# Fitting a minibinder to a Sporosarcina STAS domain

The starting design is a 78-residue minibinder containing both strands and helical structure, and the prediction cannot settle on how it sits against its target, a STAS domain-containing protein from Sporosarcina. Nobody has measured binding here; all structures and outcomes are computed.

Target sequence: MNQIKEIEQLKATIAKYEEIISETSVPIITSIIDNTILLPIVGYIDKERMERIRTKVLEYAGEHRNTEAAVFDFSSIRLSDEEGLEMLTLELQLMQSELQLMGIRPIMVGFTPPFVRQMVSSGVSSEVESYANFKAALQTLMGEKGLSFSKD

Starting binder: GYLEAYLIDENGEEVTEIAEVEDITLTPAQFEILFSLYYNALGEYLDDPEVNSLVVRYVDDDGVEYIKTRPLPGKPPN

Modelled complex:
Amino acid sequence: MNQIKEIEQLKATIAKYEEIISETSVPIITSIIDNTILLPIVGYIDKERMERIRTKVLEYAGEHRNTEAAVFDFSSIRLSDEEGLEMLTLELQLMQSELQLMGIRPIMVGFTPPFVRQMVSSGVSSEVESYANFKAALQTLMGEKGLSFSKD
Amino acid sequence: GYLEAYLIDENGEEVTEIAEVEDITLTPAQFEILFSLYYNALGEYLDDPEVNSLVVRYVDDDGVEYIKTRPLPGKPPN
Repeated sequence: MNQIKEIEQLKATIAKYEEIISETSVPIITSIIDNTILLPIVGYIDKERMERIRTKVLEYAGEHRNTEAAVFDFSSIRLSDEEGLEMLTLELQLMQSELQLMGIRPIMVGFTPPFVRQMVSSGVSSEVESYANFKAALQTLMGEKGLSFSKD
Repeated sequence: GYLEAYLIDENGEEVTEIAEVEDITLTPAQFEILFSLYYNALGEYLDDPEVNSLVVRYVDDDGVEYIKTRPLPGKPPN
């Protein structure tokens, strides 16, 4: 029976690590720009993690009804193959549609040329608002809100 | 149709291929969307002194060519 007990302890350890990963894998950061959240997406991405990200963002938006924009930073994601890129593309399209229905502007930063190629191959049918990096997205959002001290 | 994206230097010479996509059909609006997506995916090249501009070229099924070129942020016009 030592083998059965060892297996149960391993399962409990795995479940504990999965919980820790889940709690740390969907950071929602408020920005200095009012009503705008930042979601840095770091590390390995699969369908279940994208579903958790989507759920957490929608829950946050429901609790914070003044949310106007969400900036997703993909510059540090890891995908192991072409199937992973296709899955990410489909999940992003779904999340974009859901956020737009809630009146939240989805903004993407940190795409790479291979990822854009996969989006093209998957038949991109709607506009995706994107910028090269977070700095570029912030500059655009600040300009829209009149956060320039050059104006009188 | 056929789409390609590549980077050129200040002299207009190709320095890096970004993508080739075969068997694609685009409207003019979709071409503009794809240009913007590629343009905003060039973060690793923003500080590369050899890179000046993005070129995206689409040739439709009738052989009609659509081409757009834009310097990356902070680069001089070529």

Each design mutates the template, meaning the best design so far, and is compared with it. The starting binder is the first template.

## The binder's first helix

The first design changes asparagine 40 to tyrosine and is a poorer predicted binder. A small amide becomes a large aromatic ring, but neither version docks reliably, so contacts cannot explain the difference.

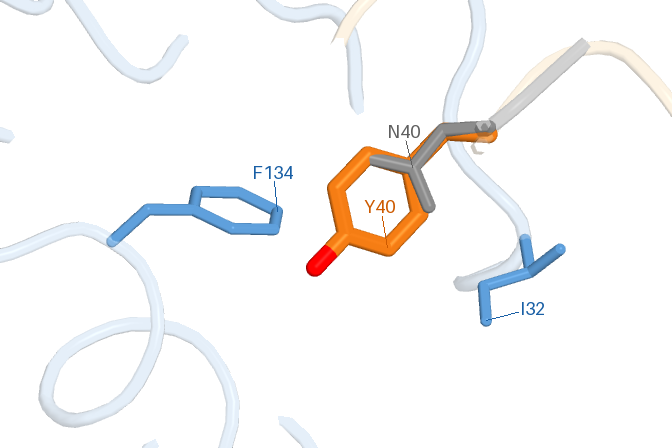
Asparagine 40 to tyrosine near target Ile32 and Phe134, with the old binder overlaid on the new pose, the old side chain gray, the new one orange and target residues blue. In every panel, a dashed line is a polar contact in that particular model; a bond that most other predictions lack is treated as absent in the text.

Changing alanine 41 to phenylalanine brings a predicted loss. The ring needs much more room than a methyl group, though with both placements uncertain, crowding is only a guess.

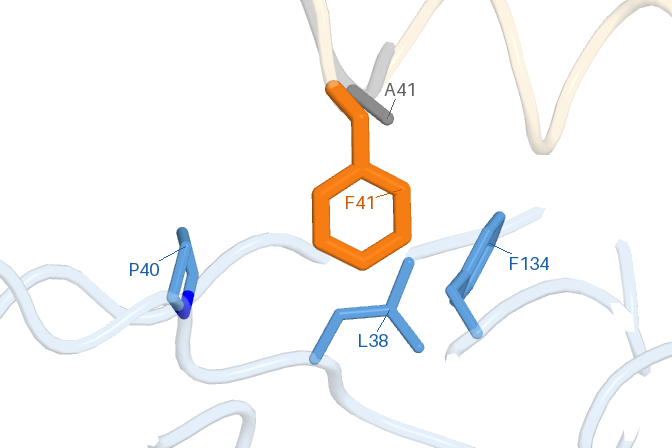
Alanine 41 to phenylalanine near target Leu38, Pro40 and Phe134, with the old binder overlaid on the new pose.

Mutating tyrosine 38 to tryptophan leaves the score about level. The larger aromatic does not settle the binder's position, and the template keeps its tyrosine.

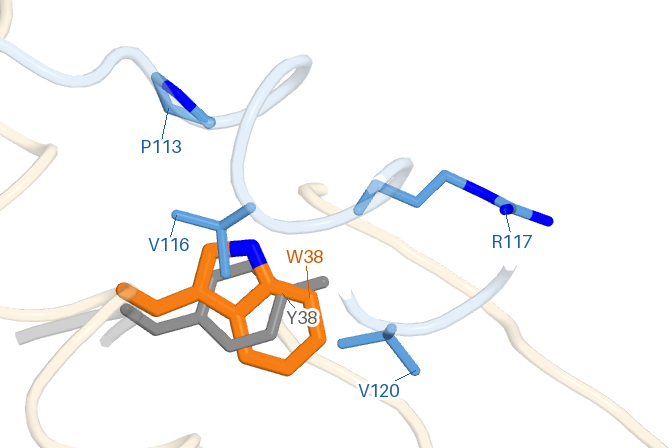
Tyrosine 38 to tryptophan beside target Pro113, Val116, Arg117 and Val120.

Asparagine 40 to serine is disfavored by the calculation. A smaller polar residue thus joins the large aromatic in falling short of asparagine, again without dependable contacts to say why.

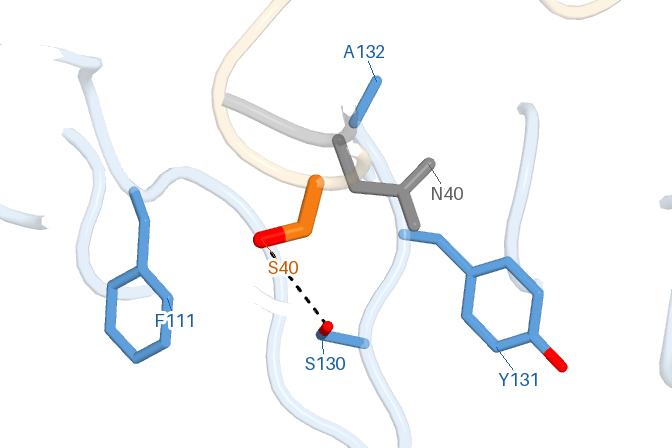
Asparagine 40 to serine beside target Phe111, Ser130, Tyr131 and Ala132.

With leucine 37 to tyrosine, the design is inferior by the score. An aromatic ring replaces a branched aliphatic chain, the docking stays unresolved, and the starting binder remains the template.

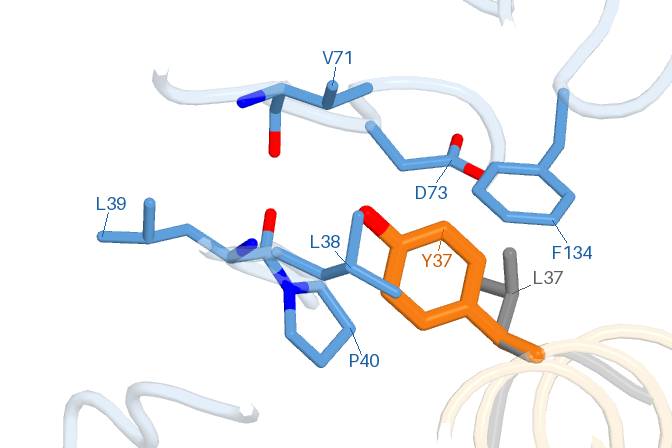
Leucine 37 to tyrosine near target Leu38, Val71, Asp73 and Phe134, with the old binder overlaid on the new pose.

## The binder's second strand

Valine 21 to isoleucine gives a predicted gain and becomes the template. The binder now takes up a defined position, with its Ile21 resting against Arg117 and Val120 on a target helix. Arginine has a hydrocarbon stem beneath its charged tip, so both neighbors can offer nonpolar surface, which isoleucine's extra carbon may help it reach.

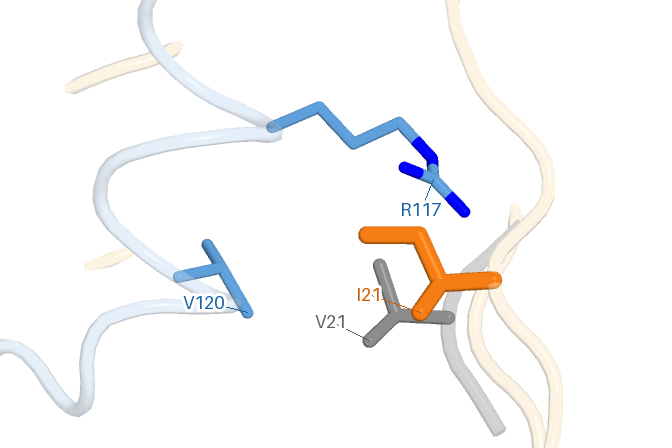
Valine 21 to isoleucine beside target Arg117 and Val120.

## Where helix meets helix

The next design pairs leucine 37 to arginine with leucine 42 to valine, and the modelled interface deteriorates sharply. In the template, binder Leu37 lies against target Val116, while binder Leu42 grazes target Pro113. The variant has no reliable placement. Putting a charge against valine could be costly, but the two mutations cannot be judged separately.

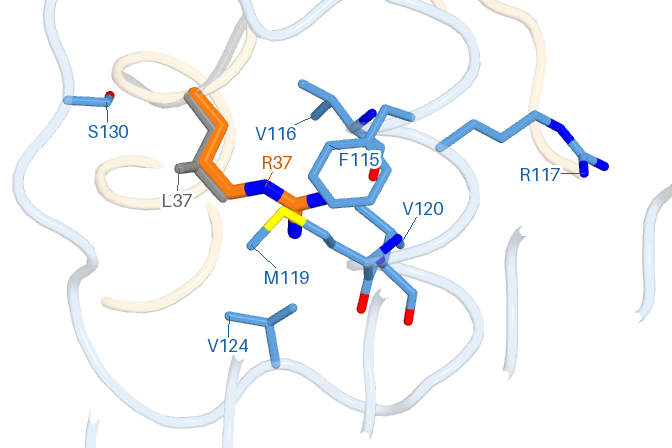
Leucine 37 to arginine, overlaid on the template's pose, near target Val116, Met119, Val120 and Val124.

Alanine 41 to methionine, together with leucine 46 to threonine, causes a large predicted loss. Binder Ala41 nestles against target Phe111 and Thr112, whereas binder Leu46 only brushes target Ala132 and Asn133. After the change the docking becomes uncertain. Methionine may be too long for alanine's space, although the threonine could also contribute.

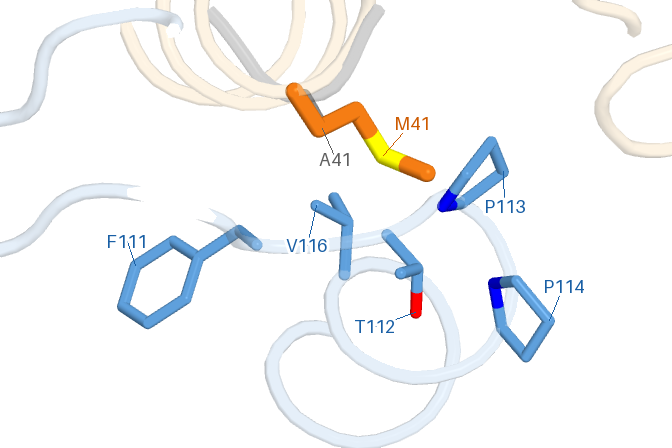
Alanine 41 to methionine, overlaid on the template's pose, near target Phe111, Thr112 and Pro113.

Changing tyrosine 38 to leucine makes a much poorer predicted binder. The tyrosine lies against target Pro113 and Val116, and with leucine no clear binding arrangement remains. Aromatic faces often stack well on proline, so this spot may need a flat ring as well as hydrophobicity.

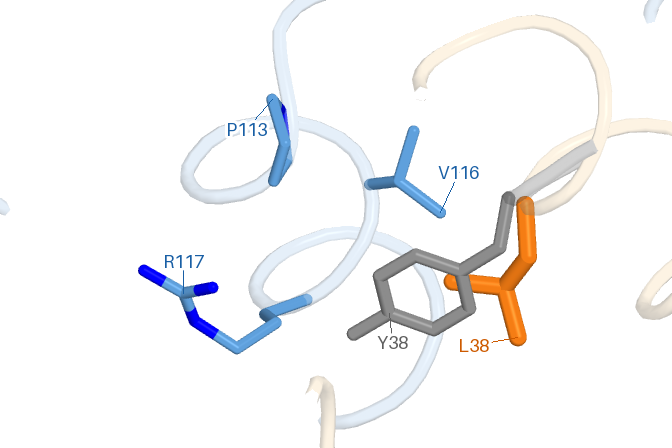
Tyrosine 38 to leucine beside target Pro113, Val116 and Arg117.

## Along the binder helix and the target loops

Isoleucine 33 to glutamine improves the modelled interface greatly and is carried forward. Isoleucine only skims target Ser126 and Glu127. Glutamine rests against Ser126 and hydrogen bonds to the backbone of target Ser125 and Val128, while binder Leu37 gains contact with Ser125. Loops often leave backbone groups free for pairing, and an amide can engage them as a hydrocarbon cannot, which plausibly explains the gain.

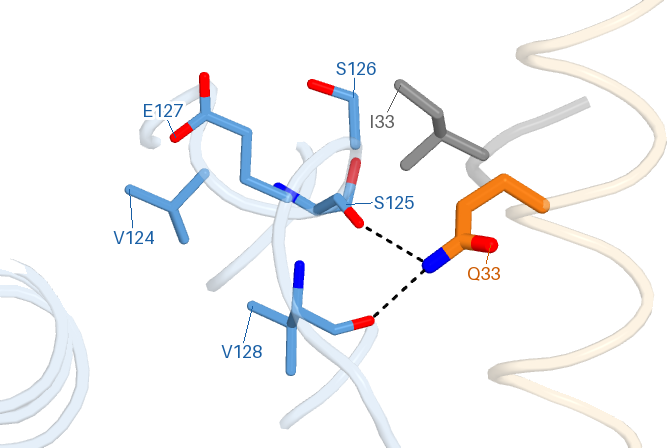
Isoleucine 33 to glutamine beside target Ser125, Ser126, Glu127 and Val128.

Tyrosine 38 to leucine, repeated on this new template, is strongly disfavored by the calculation. The ring's contacts with target Pro113 and Val116 again give way to uncertain docking. Evidently the hydrogen bonds from binder Gln33 cannot compensate.

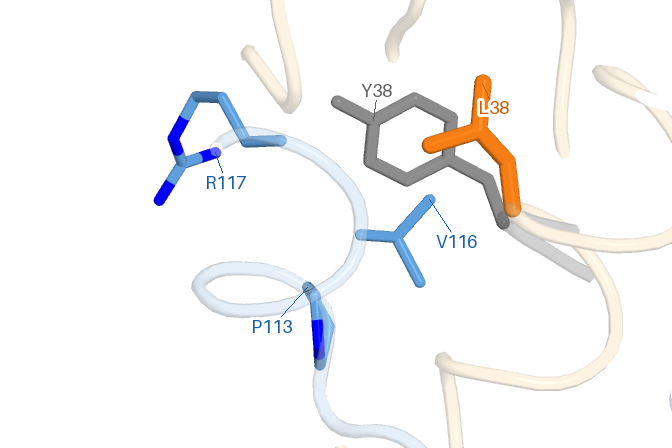
Tyrosine 38 to leucine with target Pro113, Val116 and Arg117.

Mutating alanine 41 to leucine produces a design far inferior by the score. Alanine's fit against target Phe111 and Thr112 is lost, along with any well-defined placement. This mutation comes alone, and it agrees with the phenylalanine and methionine designs in suggesting that space here is tight.

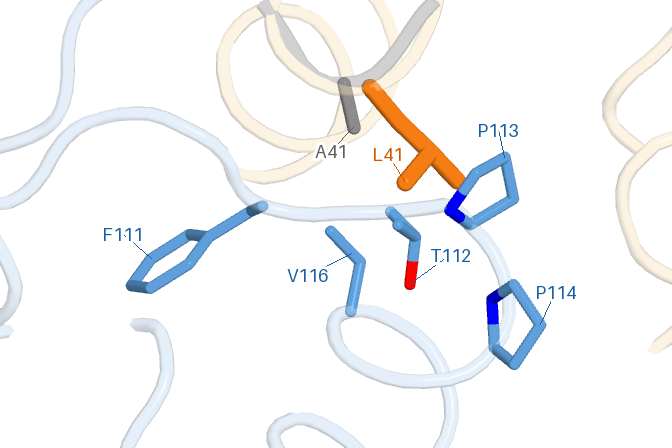
Alanine 41 to leucine, overlaid on the template's pose, near target Phe111, Thr112 and Pro113.

A large predicted loss follows from tyrosine 38 to methionine. Where tyrosine covers target Pro113 and Val116, methionine leaves the binder's position in doubt. Like leucine, it seems a poor substitute for a broad, rigid ring.

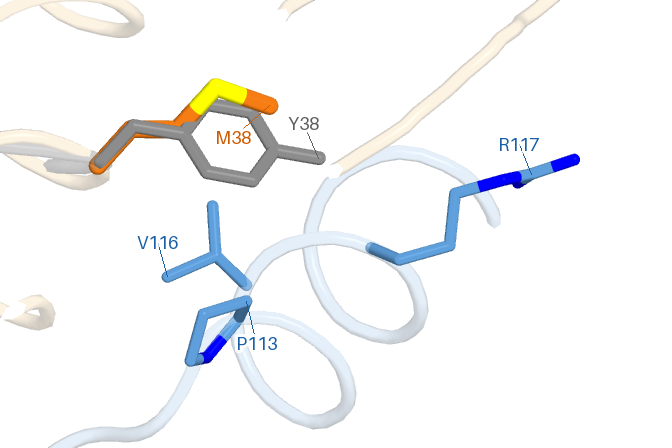
Tyrosine 38 to methionine, overlaid on the template's pose, near target Pro113, Val116 and Arg117.

With leucine 37 to methionine, the modelled interface deteriorates severely. Leucine touches both target Val116 and Ser125, but the variant no longer docks convincingly. The two side chains are nonpolar and similar in size, so leucine's branched shape probably matters.

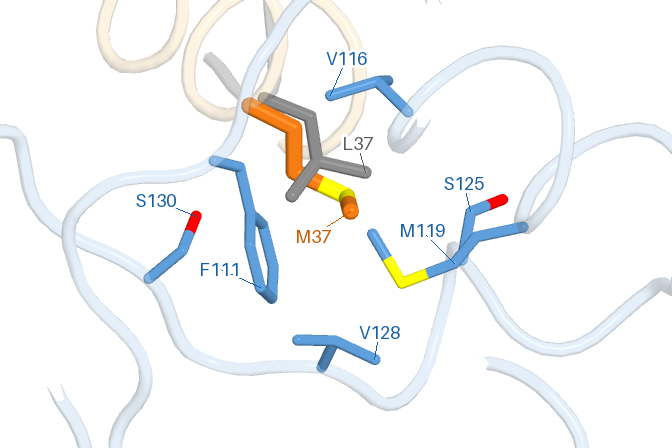
Leucine 37 to methionine among target Val116, Met119, Ser125 and Val128.

Leucine 34 to threonine is favored by the calculation and enters the template. Both residues lie against target Val120, so the contacts do not explain the gain. Threonine's smaller, partly polar side chain may simply sit more comfortably there.

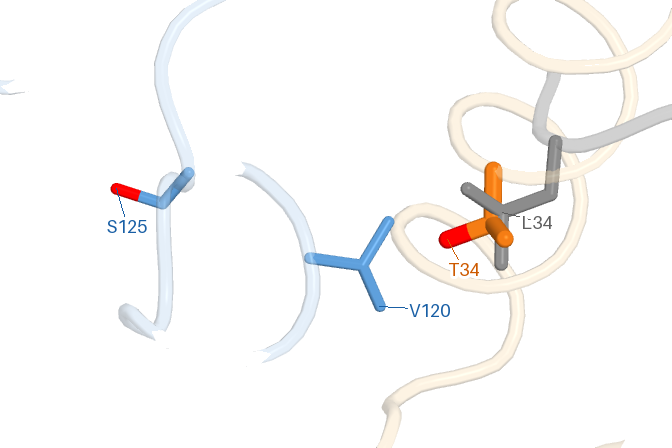
Leucine 34 to threonine beside target Val120 and Ser125.

## Around target Pro113

Combining isoleucine 18 to leucine, on the second strand, with leucine 42 to methionine, on the helix, yields a better predicted binder, and both mutations are kept. Binder residue 18 stays against target Pro113, which Met42 now touches lightly, whereas Leu42 has no consistent contact in the preceding template. Elsewhere, binder Ala19 meets target Arg117, and binder Tyr38 hydrogen bonds to that arginine's backbone. This suggests a subtle reseating, for which neither mutation alone can be credited.

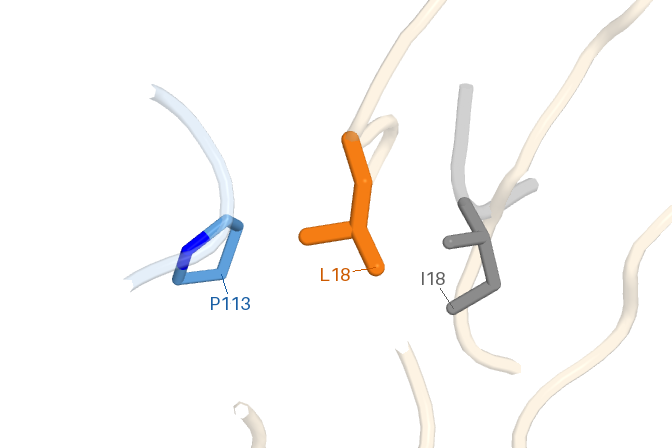
Isoleucine 18 to leucine beside target Pro113.

Changing leucine 18 to tyrosine results in a predicted loss, so leucine stays. Tyrosine still contacts target Pro113, and binder Met42 even settles more firmly against that proline. The contacts offer no clear reason for the decline.

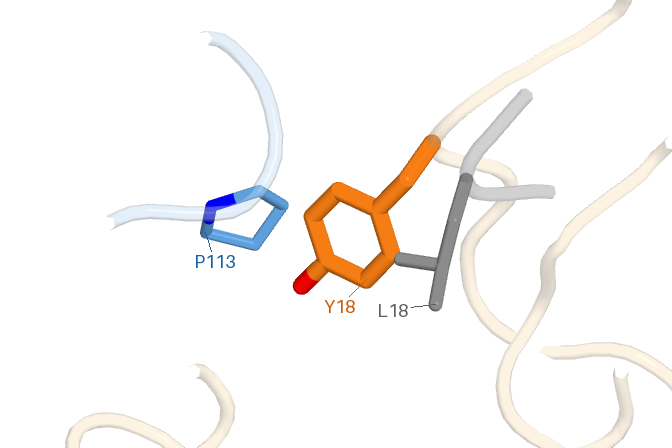
Leucine 18 to tyrosine beside target Pro113.

## The whole interface

The best design carries isoleucine 18 to leucine, valine 21 to isoleucine, isoleucine 33 to glutamine, leucine 34 to threonine and leucine 42 to methionine. It is a far better predicted binder than the start, and its interface is modelled with confidence.

Final binder: GYLEAYLIDENGEEVTELAEIEDITLTPAQFEQTFSLYYNAMGEYLDDPEVNSLVVRYVDDDGVEYIKTRPLPGKPPN

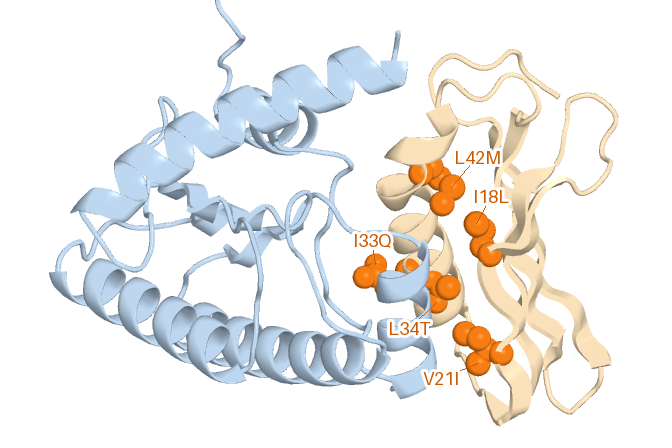
The final complex, with the target pale blue, the binder pale orange and side chains that differ from the start as orange spheres.

The predictions favor a binder that covers the target helix with mostly nonpolar side chains. From the binder's strand, Leu18 meets target Pro113, Ala19 meets Arg117, Ile21 spans Arg117 and Val120, and Ile24 rests on Val120. From the binder's helix, Thr34 also meets Val120, while branched Leu37 bridges target Val116, Ser125 and Val128. Binder position 38 does best with an aromatic ring, here a tyrosine that covers target Pro113 and Val116 and bonds to the backbone of Arg117.

Against the target loops, the predictions favor amides that pair with the backbone: binder Gln33 with target Ser125 and Val128, and binder Asn40 with target Ser130, where it also lies against Tyr131. Binder position 41 is best left as a small alanine against target Phe111 and Thr112.

On the binder, the calculations argue against bulk at 41, leucine or methionine at 38, tyrosine or serine at 40, tyrosine at 18, and replacing Leu37 even with something as similar as methionine.